# Changing a nanobody against a RelE/ParE family toxin

The target was a type II toxin-antitoxin system RelE/ParE family toxin from Gammaproteobacteria.

Target sequence: MTLLYTFHPLADAKQDEIWHYTYQQWGMQQADKYIDGLHAILQTVAENMKHPKVRSLPPEVTTGVFFVHYGKHYVFFRRAAEHLPEHIQVLTILHDNMDIPARVKEDLDALEQDWGDNFIHE

Starting nanobody, numbered sequentially along the chain: ELQLVESGGGLVQAGGSLTVSCAASGFRLRHRNMGWSRQAPGKERELVAYIYTDGSTYYEDTVKGRFTISRDNAKNTLYLQMNSLKPEDTAMYYCARSVGGPNNFQYWGQGTQVTVSG

Co-folded model of the target and the binder:
């Protein structure tokens, strides 16, 4: 079966951090439910990039990066290269209480320096 | 800390059955595509079975119908049930987590040895 979305290693690590924090605060059932919901919205977005909740970052920050708000987090992603089976790659996940413009720029700059095996440069 | 620990390997006679297990810590199996790979002496590591987050599965042709991958999300444990074992199934069996894309395995356990004698 082909997944319609994948995670950059940075975003994958953020997902683990979110689970652990939620587990510590509210227990396993809430942590699993929160991450299950994250995967559900990612599948929805991957099936329809024109979904009303999908927004684009301003071009002065970067081009080709989109985001959705889910729960207490902003989830940033880009379109996967057309030759790949997945439709989107999740780049990073940032909590609502962060300085989002500064932190998204910081994370995107780090991704450009990382020649990760599954990172797609478009 | 992310860890994958395999167990349950051993010596079994041809035609027999064996189940190997992989205990995961540091993450939830329910949120990751996972796999079992094996490596026989002098051979390259090969994918044996794969389970997606939605529970769907894939098997290498030589084990299809004999092997079953499954997971217990409550115990955070991955399983490979192996039936009708053959001497050519003798290998070190590795549990692996997919990271950064479909079928991209970057986290591996230490392996558990399965030896099938005629």
């Amino acid at each position: 079966m082909t997944l319609l979305y994948t995670f950059h290693p940075l975003a994958d690590a953020k997902q683990d951090e979110i689970w652990h924090y939620t587990y510590q605060q509210w227990g396993m059932q809430q942590a699993d439910k929160y991450i299950d919901g994250l995967h559900a919205i990612l599948q929805t977005v991957a099936e329809n990039m024109k979904h009303p909740k999908v927004r684009s970052l301003p071009p002065e920050v970067t081009t080709g990066v989109f985001f959705v708000h889910y729960g207490k987090h902003y989830v940033f992603f880009r379109r996967a290269a057309e030759h790949l089976p997945e439709h989107i790659q999740v780049l990073t996940i940032l909590h609502d209480n962060m300085d989002i413009p500064a932190r998204v720029k910081e994370d995107l700059d780090a991704l450009e320096q990382d020649w990760g095996d599954n990172f797609i440069h478009e | 800390e992310l860890q994958l620990v395999e167990s349950g390997g051993g010596l079994v006679q041809a035609g027999g059955s064996l189940t190997v297990s992989c205990a995961a810590s540091g993450f939830r199996l329910r949120h990751r595509n996972m796999g079992w790979s094996r490596q026989a002496p002098g051979k390259e590591r090969e994918l044996v079975a794969y389970i997606y987050t939605d529970g769907s599965t894939y098997y290498e042709d030589t084990v299809k119908g004999r092997f079953t991958i499954s997971r217990d999300n409550a115990k955070n444990t991955l399983y490979l049930q192996m039936n009708s074992l053959k001497p050519e199934d003798t290998a070190m069996y590795y549990c692996a987590r997919s990271v950064g894309g479909p079928n991209n395995f970057q986290y591996w356990g230490q392996g558990t040895q399965v030896t099938v004698s005629g």

All structures and outcomes described here were computed predictions, unverified by measurement.

## 1. R30S/V99L

Following R30S/V99L, the binder was predicted to bind less tightly than the starting design, which remained the baseline. In CDR1, R30 had formed salt bridges with target D32 and D36, while V99 in CDR3 had only grazed target D12. The mutant could not be placed reliably on the target. Losing the arginine's charge was a plausible cause, but the two changes were not separated.

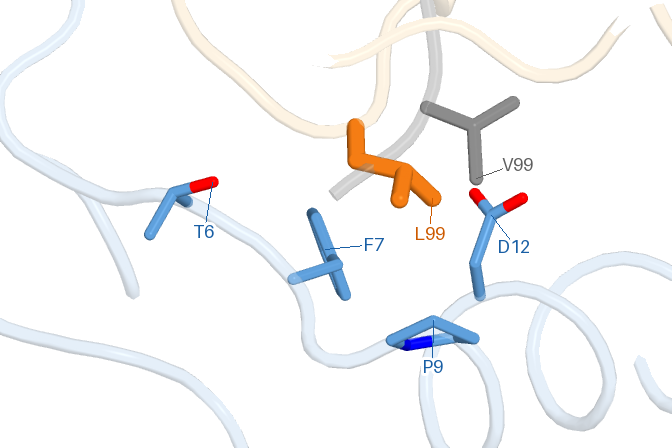
V99L near target T6, F7, P9 and D12, with the old side chain gray, the new one orange and target residues blue. Here and below, any dashes link polar atoms that lie close in one sampled model; the text follows the consensus of the predictions, so the two can differ.

## 2. D54G

Once D54G was made, the binder was expected to grip the target about as tightly as the baseline, and the change was not kept. Position 54 in CDR2 lost its faint contact with target M1. Nearby, binder T53 settled against target H39, and binder S56 met target M1 and hydrogen-bonded to its backbone. The aspartate appeared dispensable.

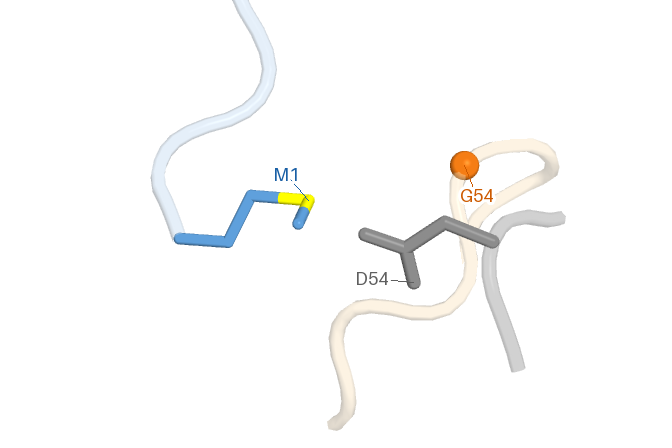
D54G beside target M1.

## 3. F27M

F27M likely made the nanobody a looser binder than the baseline. F27 in CDR1 had scarcely reached target D16, so direct contacts did not explain the result or the mutant's uncertain placement. The aromatic ring may have helped to shape the loop.

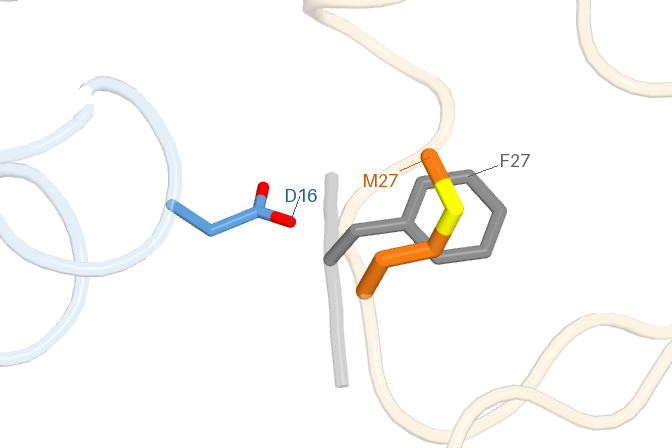
F27M beside target D16.

## 4. R30G

Predicted affinity decreased from the baseline following R30G, and no dependable binding arrangement emerged. Glycine could replace neither the arginine's packing against target D32 nor its salt bridges to target D32 and D36, and it may also have loosened CDR1. This single change suggested that losing R30 could have sufficed to harm the first mutant.

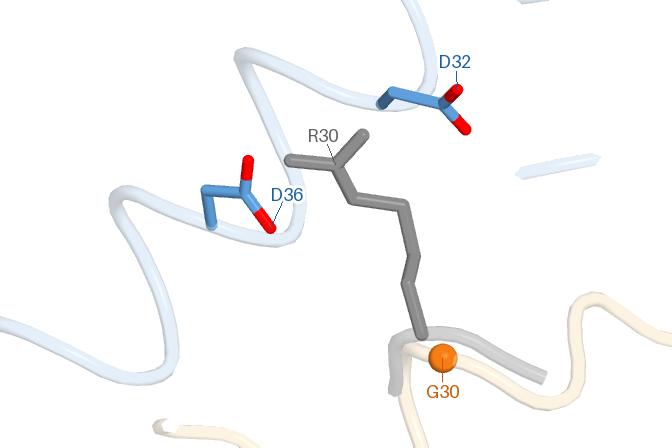
R30G with target D32 and D36.

## 5. H31Y/N104D

Computed affinity after H31Y/N104D stood below that of the baseline. In CDR1, H31 had rested against target D32 and I35 and hydrogen-bonded to target D36, whereas N104 in CDR3 had no lasting contact. The mutant's position on the target was unresolved. A larger ring may have fitted the histidine's site poorly, although the pair alone could not establish that.

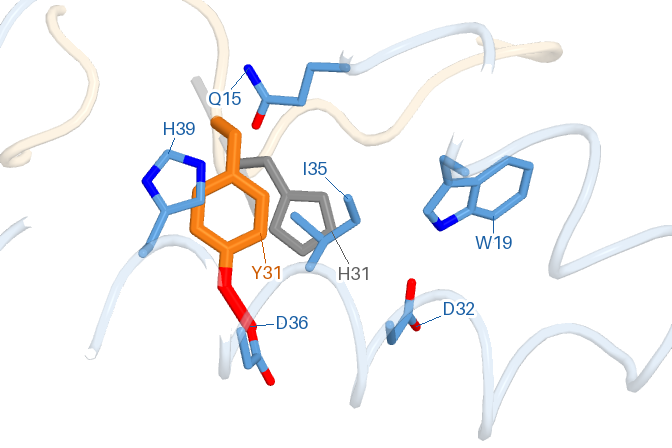
H31Y among target W19, D32, I35 and D36.

## 6. Q106G

As a result of Q106G, predicted affinity was lost relative to the baseline. Q106 in CDR3 had made no persistent contact with the target, and the mutant gave no trustworthy complex, so contacts offered no explanation. An indirect effect on the loop was possible.

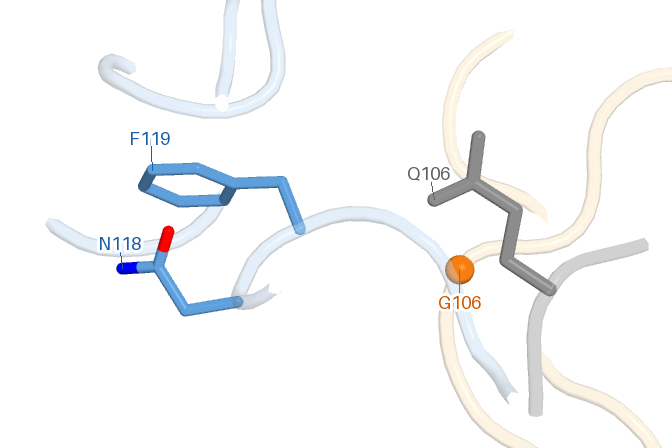
Q106G with target N118 and F119.

## 7. V99H/P102T

Following V99H/P102T, the binder was predicted to bind less tightly than the baseline. Of these CDR3 residues, V99 had brushed target D12 and P102 had lacked a steady partner. The mutant's own contacts were uncertain. Removing proline may have relaxed the loop, but the histidine could equally have been responsible.

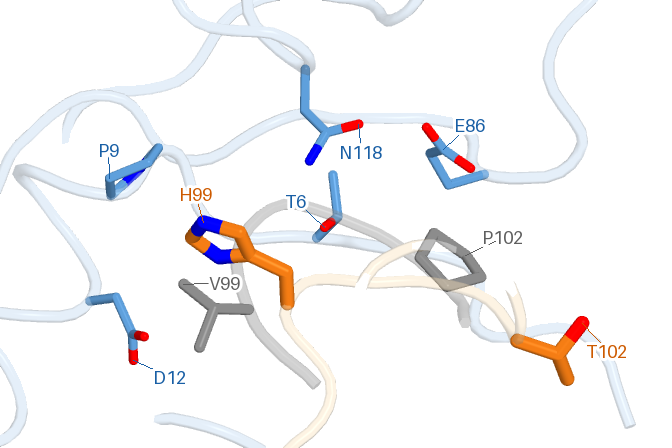
V99H/P102T laid onto the baseline pose, with target T6, P9, D12, E86 and N118.

## 8. R28K

Once R28K was made, the modelled grip was looser than the baseline's. R28 in CDR1 had lain against target W19 and M28 while forming a salt bridge with target D32. Lysine kept the charge, yet the mutant found no convincing placement. The site probably favored arginine's longer reach and flat guanidinium group, which can combine packing with ion pairing.

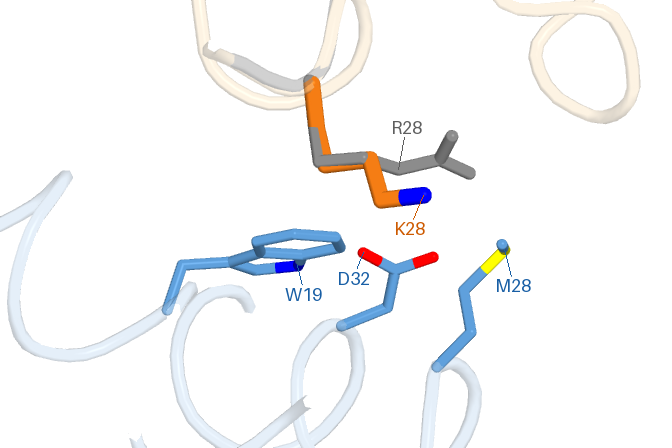
R28K laid onto the baseline pose, with target W19, M28 and D32.

## 9. R32L

R32L likely produced a looser binder than the baseline. Binder R32 in CDR1 had formed salt bridges with target D12 and D16, and had both touched and hydrogen-bonded to target Q15. The mutant's complex was poorly defined, presumably because leucine offered this acidic helix neither charge nor a side-chain hydrogen bond.

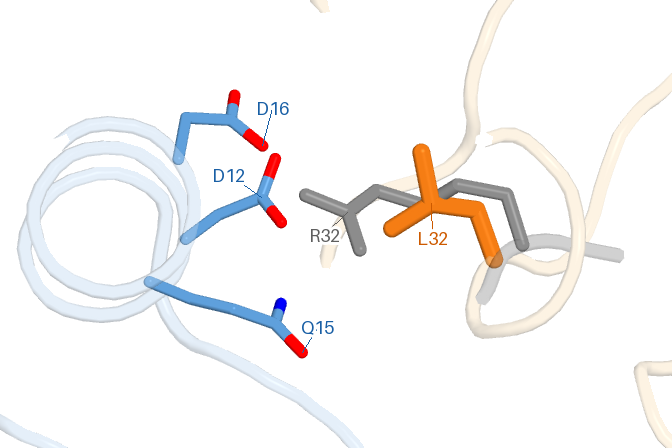
R32L facing target D12, Q15 and D16.

## 10. Q106D

With the baseline as reference, computed affinity decreased following Q106D. The glutamine had no steady target contact to lose, and the mutant's orientation was doubtful. Both glycine and aspartate had now fared worse here, hinting that Q106 supported the conformation of CDR3.

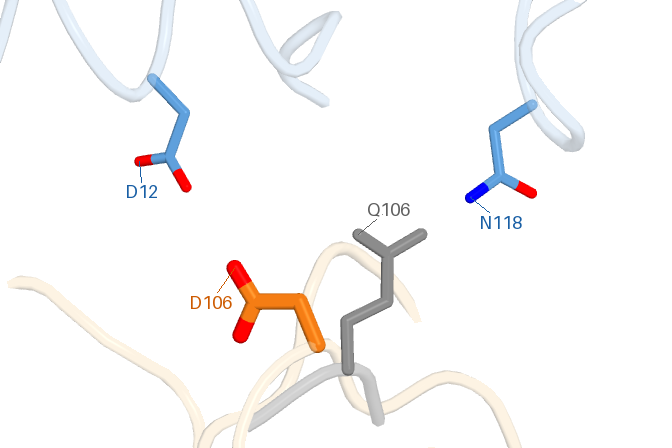
Q106D laid onto the baseline pose, with target D12 and N118.

## 11. R32Y

Predicted affinity after R32Y stood below that of the baseline, and the mutant had no well-defined fit. Unlike leucine, tyrosine could donate a hydrogen bond, but it still could not replace the salt bridges to target D12 and D16. Together, the two mutants pointed to a need for positive charge at binder position 32.

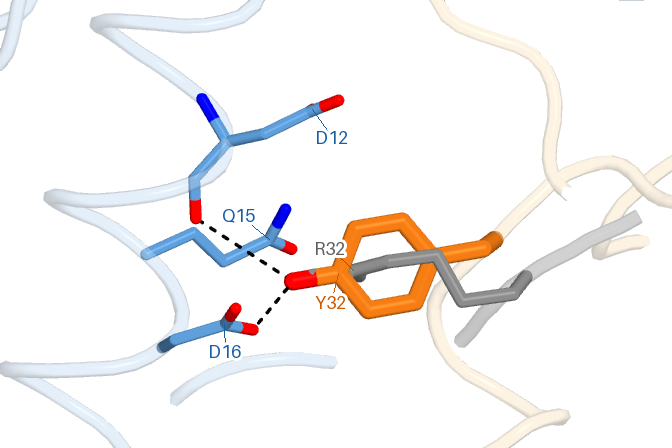
R32Y facing target D12, Q15 and D16.

## 12. R97N

As a result of R97N, the binder was expected to lose affinity, and the starting design remained the baseline. R97 in CDR3 had paired with target D12 and D16, the same aspartates engaged by binder R32. The mutant could not be positioned with confidence. Short, neutral asparagine was probably a poor substitute for a second positive charge at this patch.

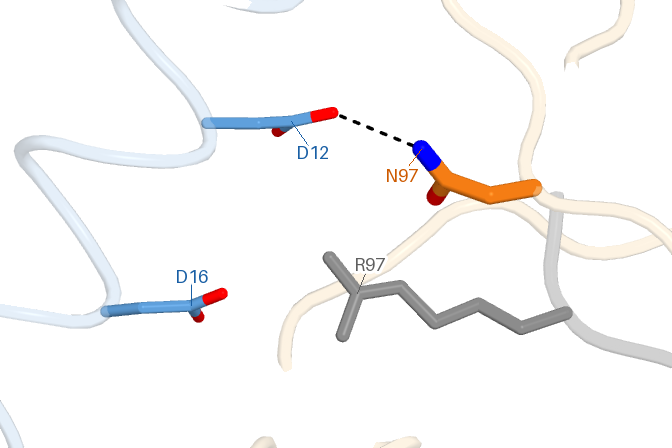
R97N with target D12 and D16.

## 13. D54N/V99Y

Following D54N/V99Y, the binder was predicted to bind far more tightly, and this mutant became the baseline. Where valine had only skimmed target D12, Y99 in CDR3 packed against target P9 and D12, and its backbone hydrogen-bonded to that of target F7, a strand residue. In CDR2, position 54 exchanged a marginal contact with target M1 for packing against target L3.

Elsewhere, binder R32 gained packing against target D12, binder Y52 met target T2, and binder S56 hydrogen-bonded to the backbone of target M1. Aromatic rings pack well against proline, so tyrosine may have anchored CDR3 beside the strand, but neither change was tested alone.

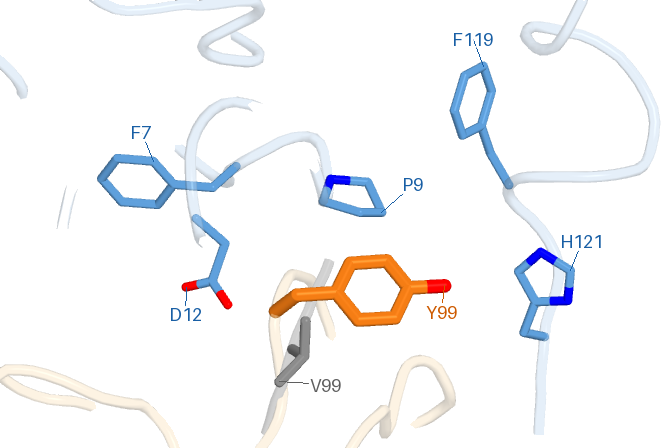
V99Y with target F7, P9, D12, F119 and H121.

## 14. H31V

Once H31V was made, the predicted grip was about as tight as the baseline's, and the change was not retained. Valine preserved packing against target D32 and I35 but lacked the histidine's hydrogen bonds to target D36 and the backbone of target D32.

The binder also shifted. Its Y50 reached target L3, while its Y52 left target T2 to contact target Y5 and hydrogen-bond to the backbone of target L4. Binder R32 lost its hydrogen bond to target Q15, and binder N54 left target L3. The new contacts may have offset the losses.

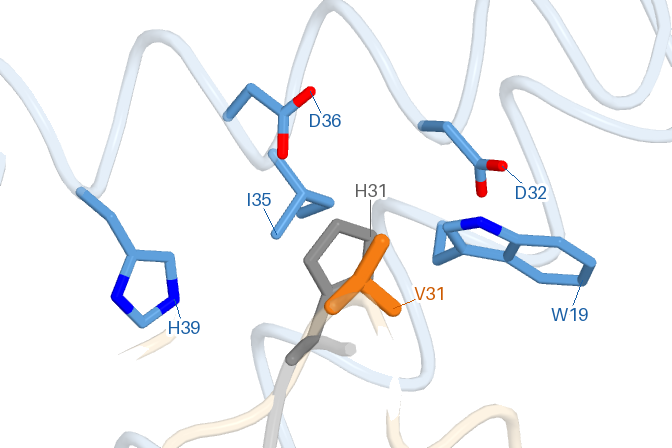
H31V among target W19, D32, I35, D36 and H39.

## 15. N104D

N104D likely made the nanobody a tighter binder, and it was carried into the baseline. Neither residue at this CDR3 position held a steady target contact, and binder R32 lost its packing against target D12, so contacts did not explain the gain. The result cast suspicion on H31Y in the fifth mutant, although that pair had been made in a different background.

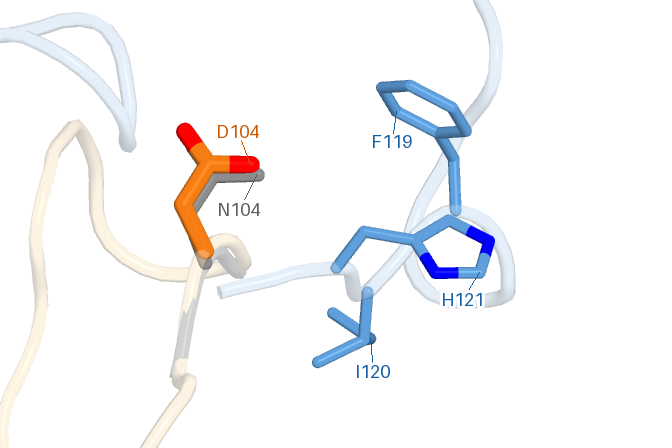
N104D with target F119, I120 and H121.

## 16. T53I

Computed affinity increased over the baseline following T53I, and this change was also kept. Threonine in CDR2 had made only glancing contact with target L3, Y5 and H39, whereas isoleucine packed against target L3 and H39. The larger, nonpolar side chain probably filled the space between them better while preserving threonine's branched shape.

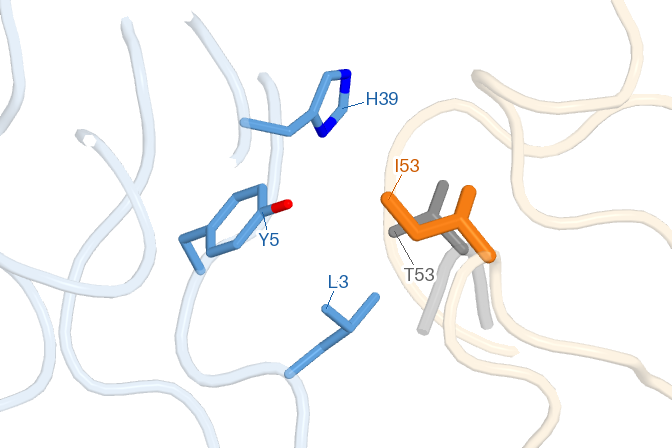
T53I with target L3, Y5 and H39.

## 17. N33I

Predicted affinity after N33I stood far below that of the baseline. Isoleucine in CDR1 pressed against target L3, which asparagine had hardly touched, and binder R30 gained a salt bridge with target D32. However, binder I53 and N54 both lost their packing against target L3, and N54 lost a hydrogen bond to the backbone of target M1. The new side chain may have competed with CDR2 for the same leucine.

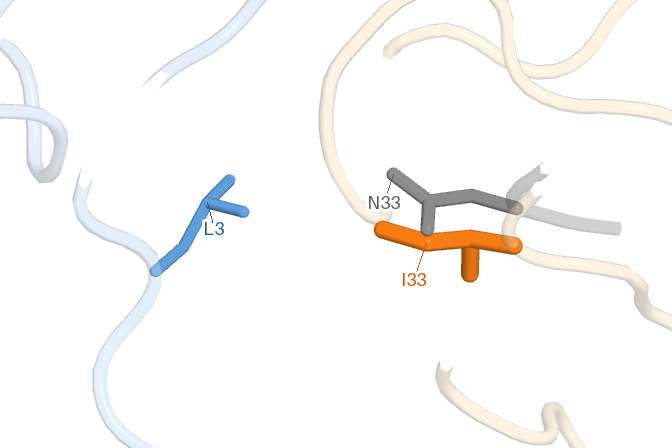
N33I beside target L3.

## 18. H31L

As a result of H31L, much predicted affinity was lost relative to the baseline. Leucine still lay against target D32 and I35, but the hydrogen bonds to target D36 and the D32 backbone disappeared. New packing of binder R28 against target M28 and a salt bridge from binder R30 to target D32 did not compensate.

Valine had given up the same hydrogen bonds without evident cost in an earlier baseline, so their loss was only a partial explanation. The smaller valine may have allowed a compensating shift that leucine did not.

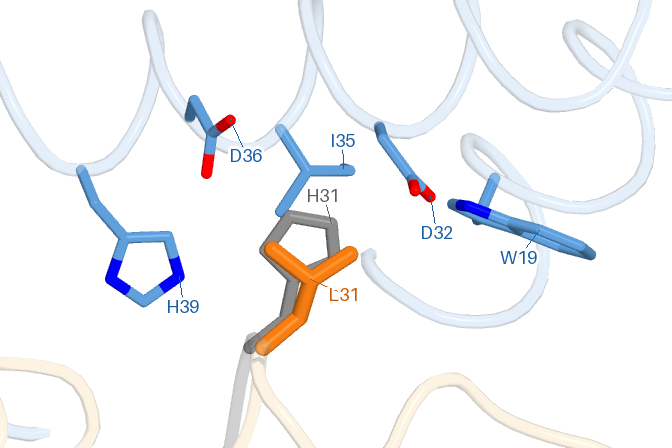
H31L among target W19, D32, I35, D36 and H39.

## 19. R30W/Y99F

Following R30W/Y99F, the binder was predicted to bind far less tightly than the baseline, and neither change was kept. Tryptophan still contacted target D32, but a hydrogen bond replaced the salt bridge to target D36. Phenylalanine retained the backbone bond to target F7 and the packing against target P9 and D12.

Binder H31 lost its packing and hydrogen bond with target D32, although binder R28 and R32 gained packing against target M28 and D12, respectively. The disturbance in CDR1 and the earlier R30G result made R30W the likelier cause, but a role for the tyrosine hydroxyl could not be excluded.

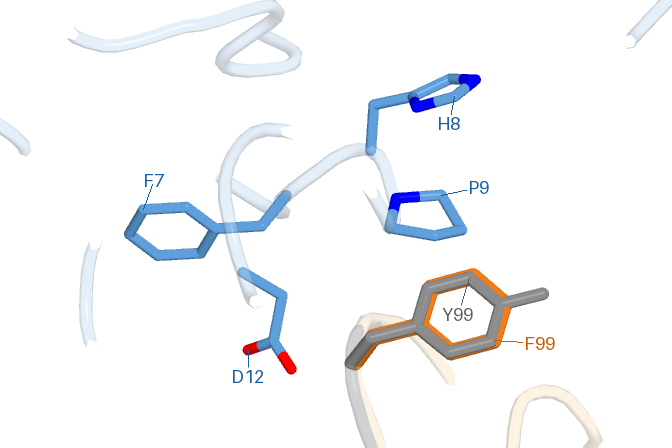
Y99F with target F7, H8, P9 and D12.

## The final design and the target's preferences

The best design carried T53I/D54N/V99Y/N104D. It was predicted to bind far better than the starting nanobody, and its interface was modelled with confidence.

Final sequence: ELQLVESGGGLVQAGGSLTVSCAASGFRLRHRNMGWSRQAPGKERELVAYIYINGSTYYEDTVKGRFTISRDNAKNTLYLQMNSLKPEDTAMYYCARSYGGPNDFQYWGQGTQVTVSG

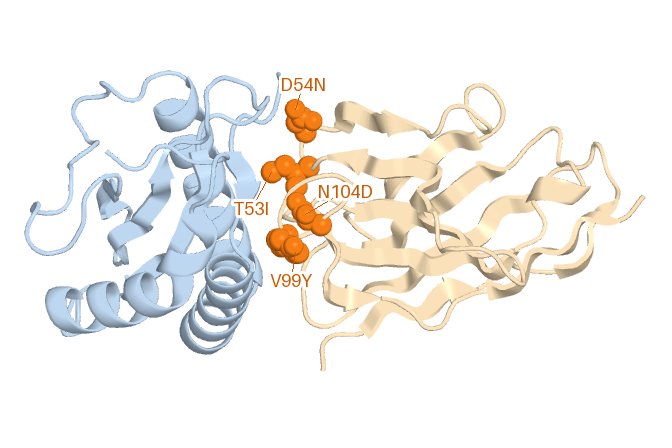
The whole final complex, with the target pale blue, the binder pale orange and the side chains that differ from the start as orange spheres.

The predictions favored arginines facing the target's acidic helices. Binder R32 and R97 paired with target D12 and D16, binder R30 with target D36, and binder R28 with target D32 while resting against target W19. Histidine at binder position 31 supplied both packing and hydrogen bonds, and the backbone of binder G26 bonded to target H20.

Around this charged core, the predictions favored packing along the target's N-terminal segment. Binder Y52, nonpolar I53 and neutral N54 gathered around target L3, while aromatic Y99, introduced together with N54, covered target P9 and bonded to the backbone of target F7. Aspartate was preferred at binder position 104 for reasons the contacts did not reveal.

The predictions argued against replacing the interface arginines, even with lysine at binder position 28, and against leucine at 31 or isoleucine at 33. They also favored keeping binder F27 and Q106, where having little contact with the target did not make a residue safe to change.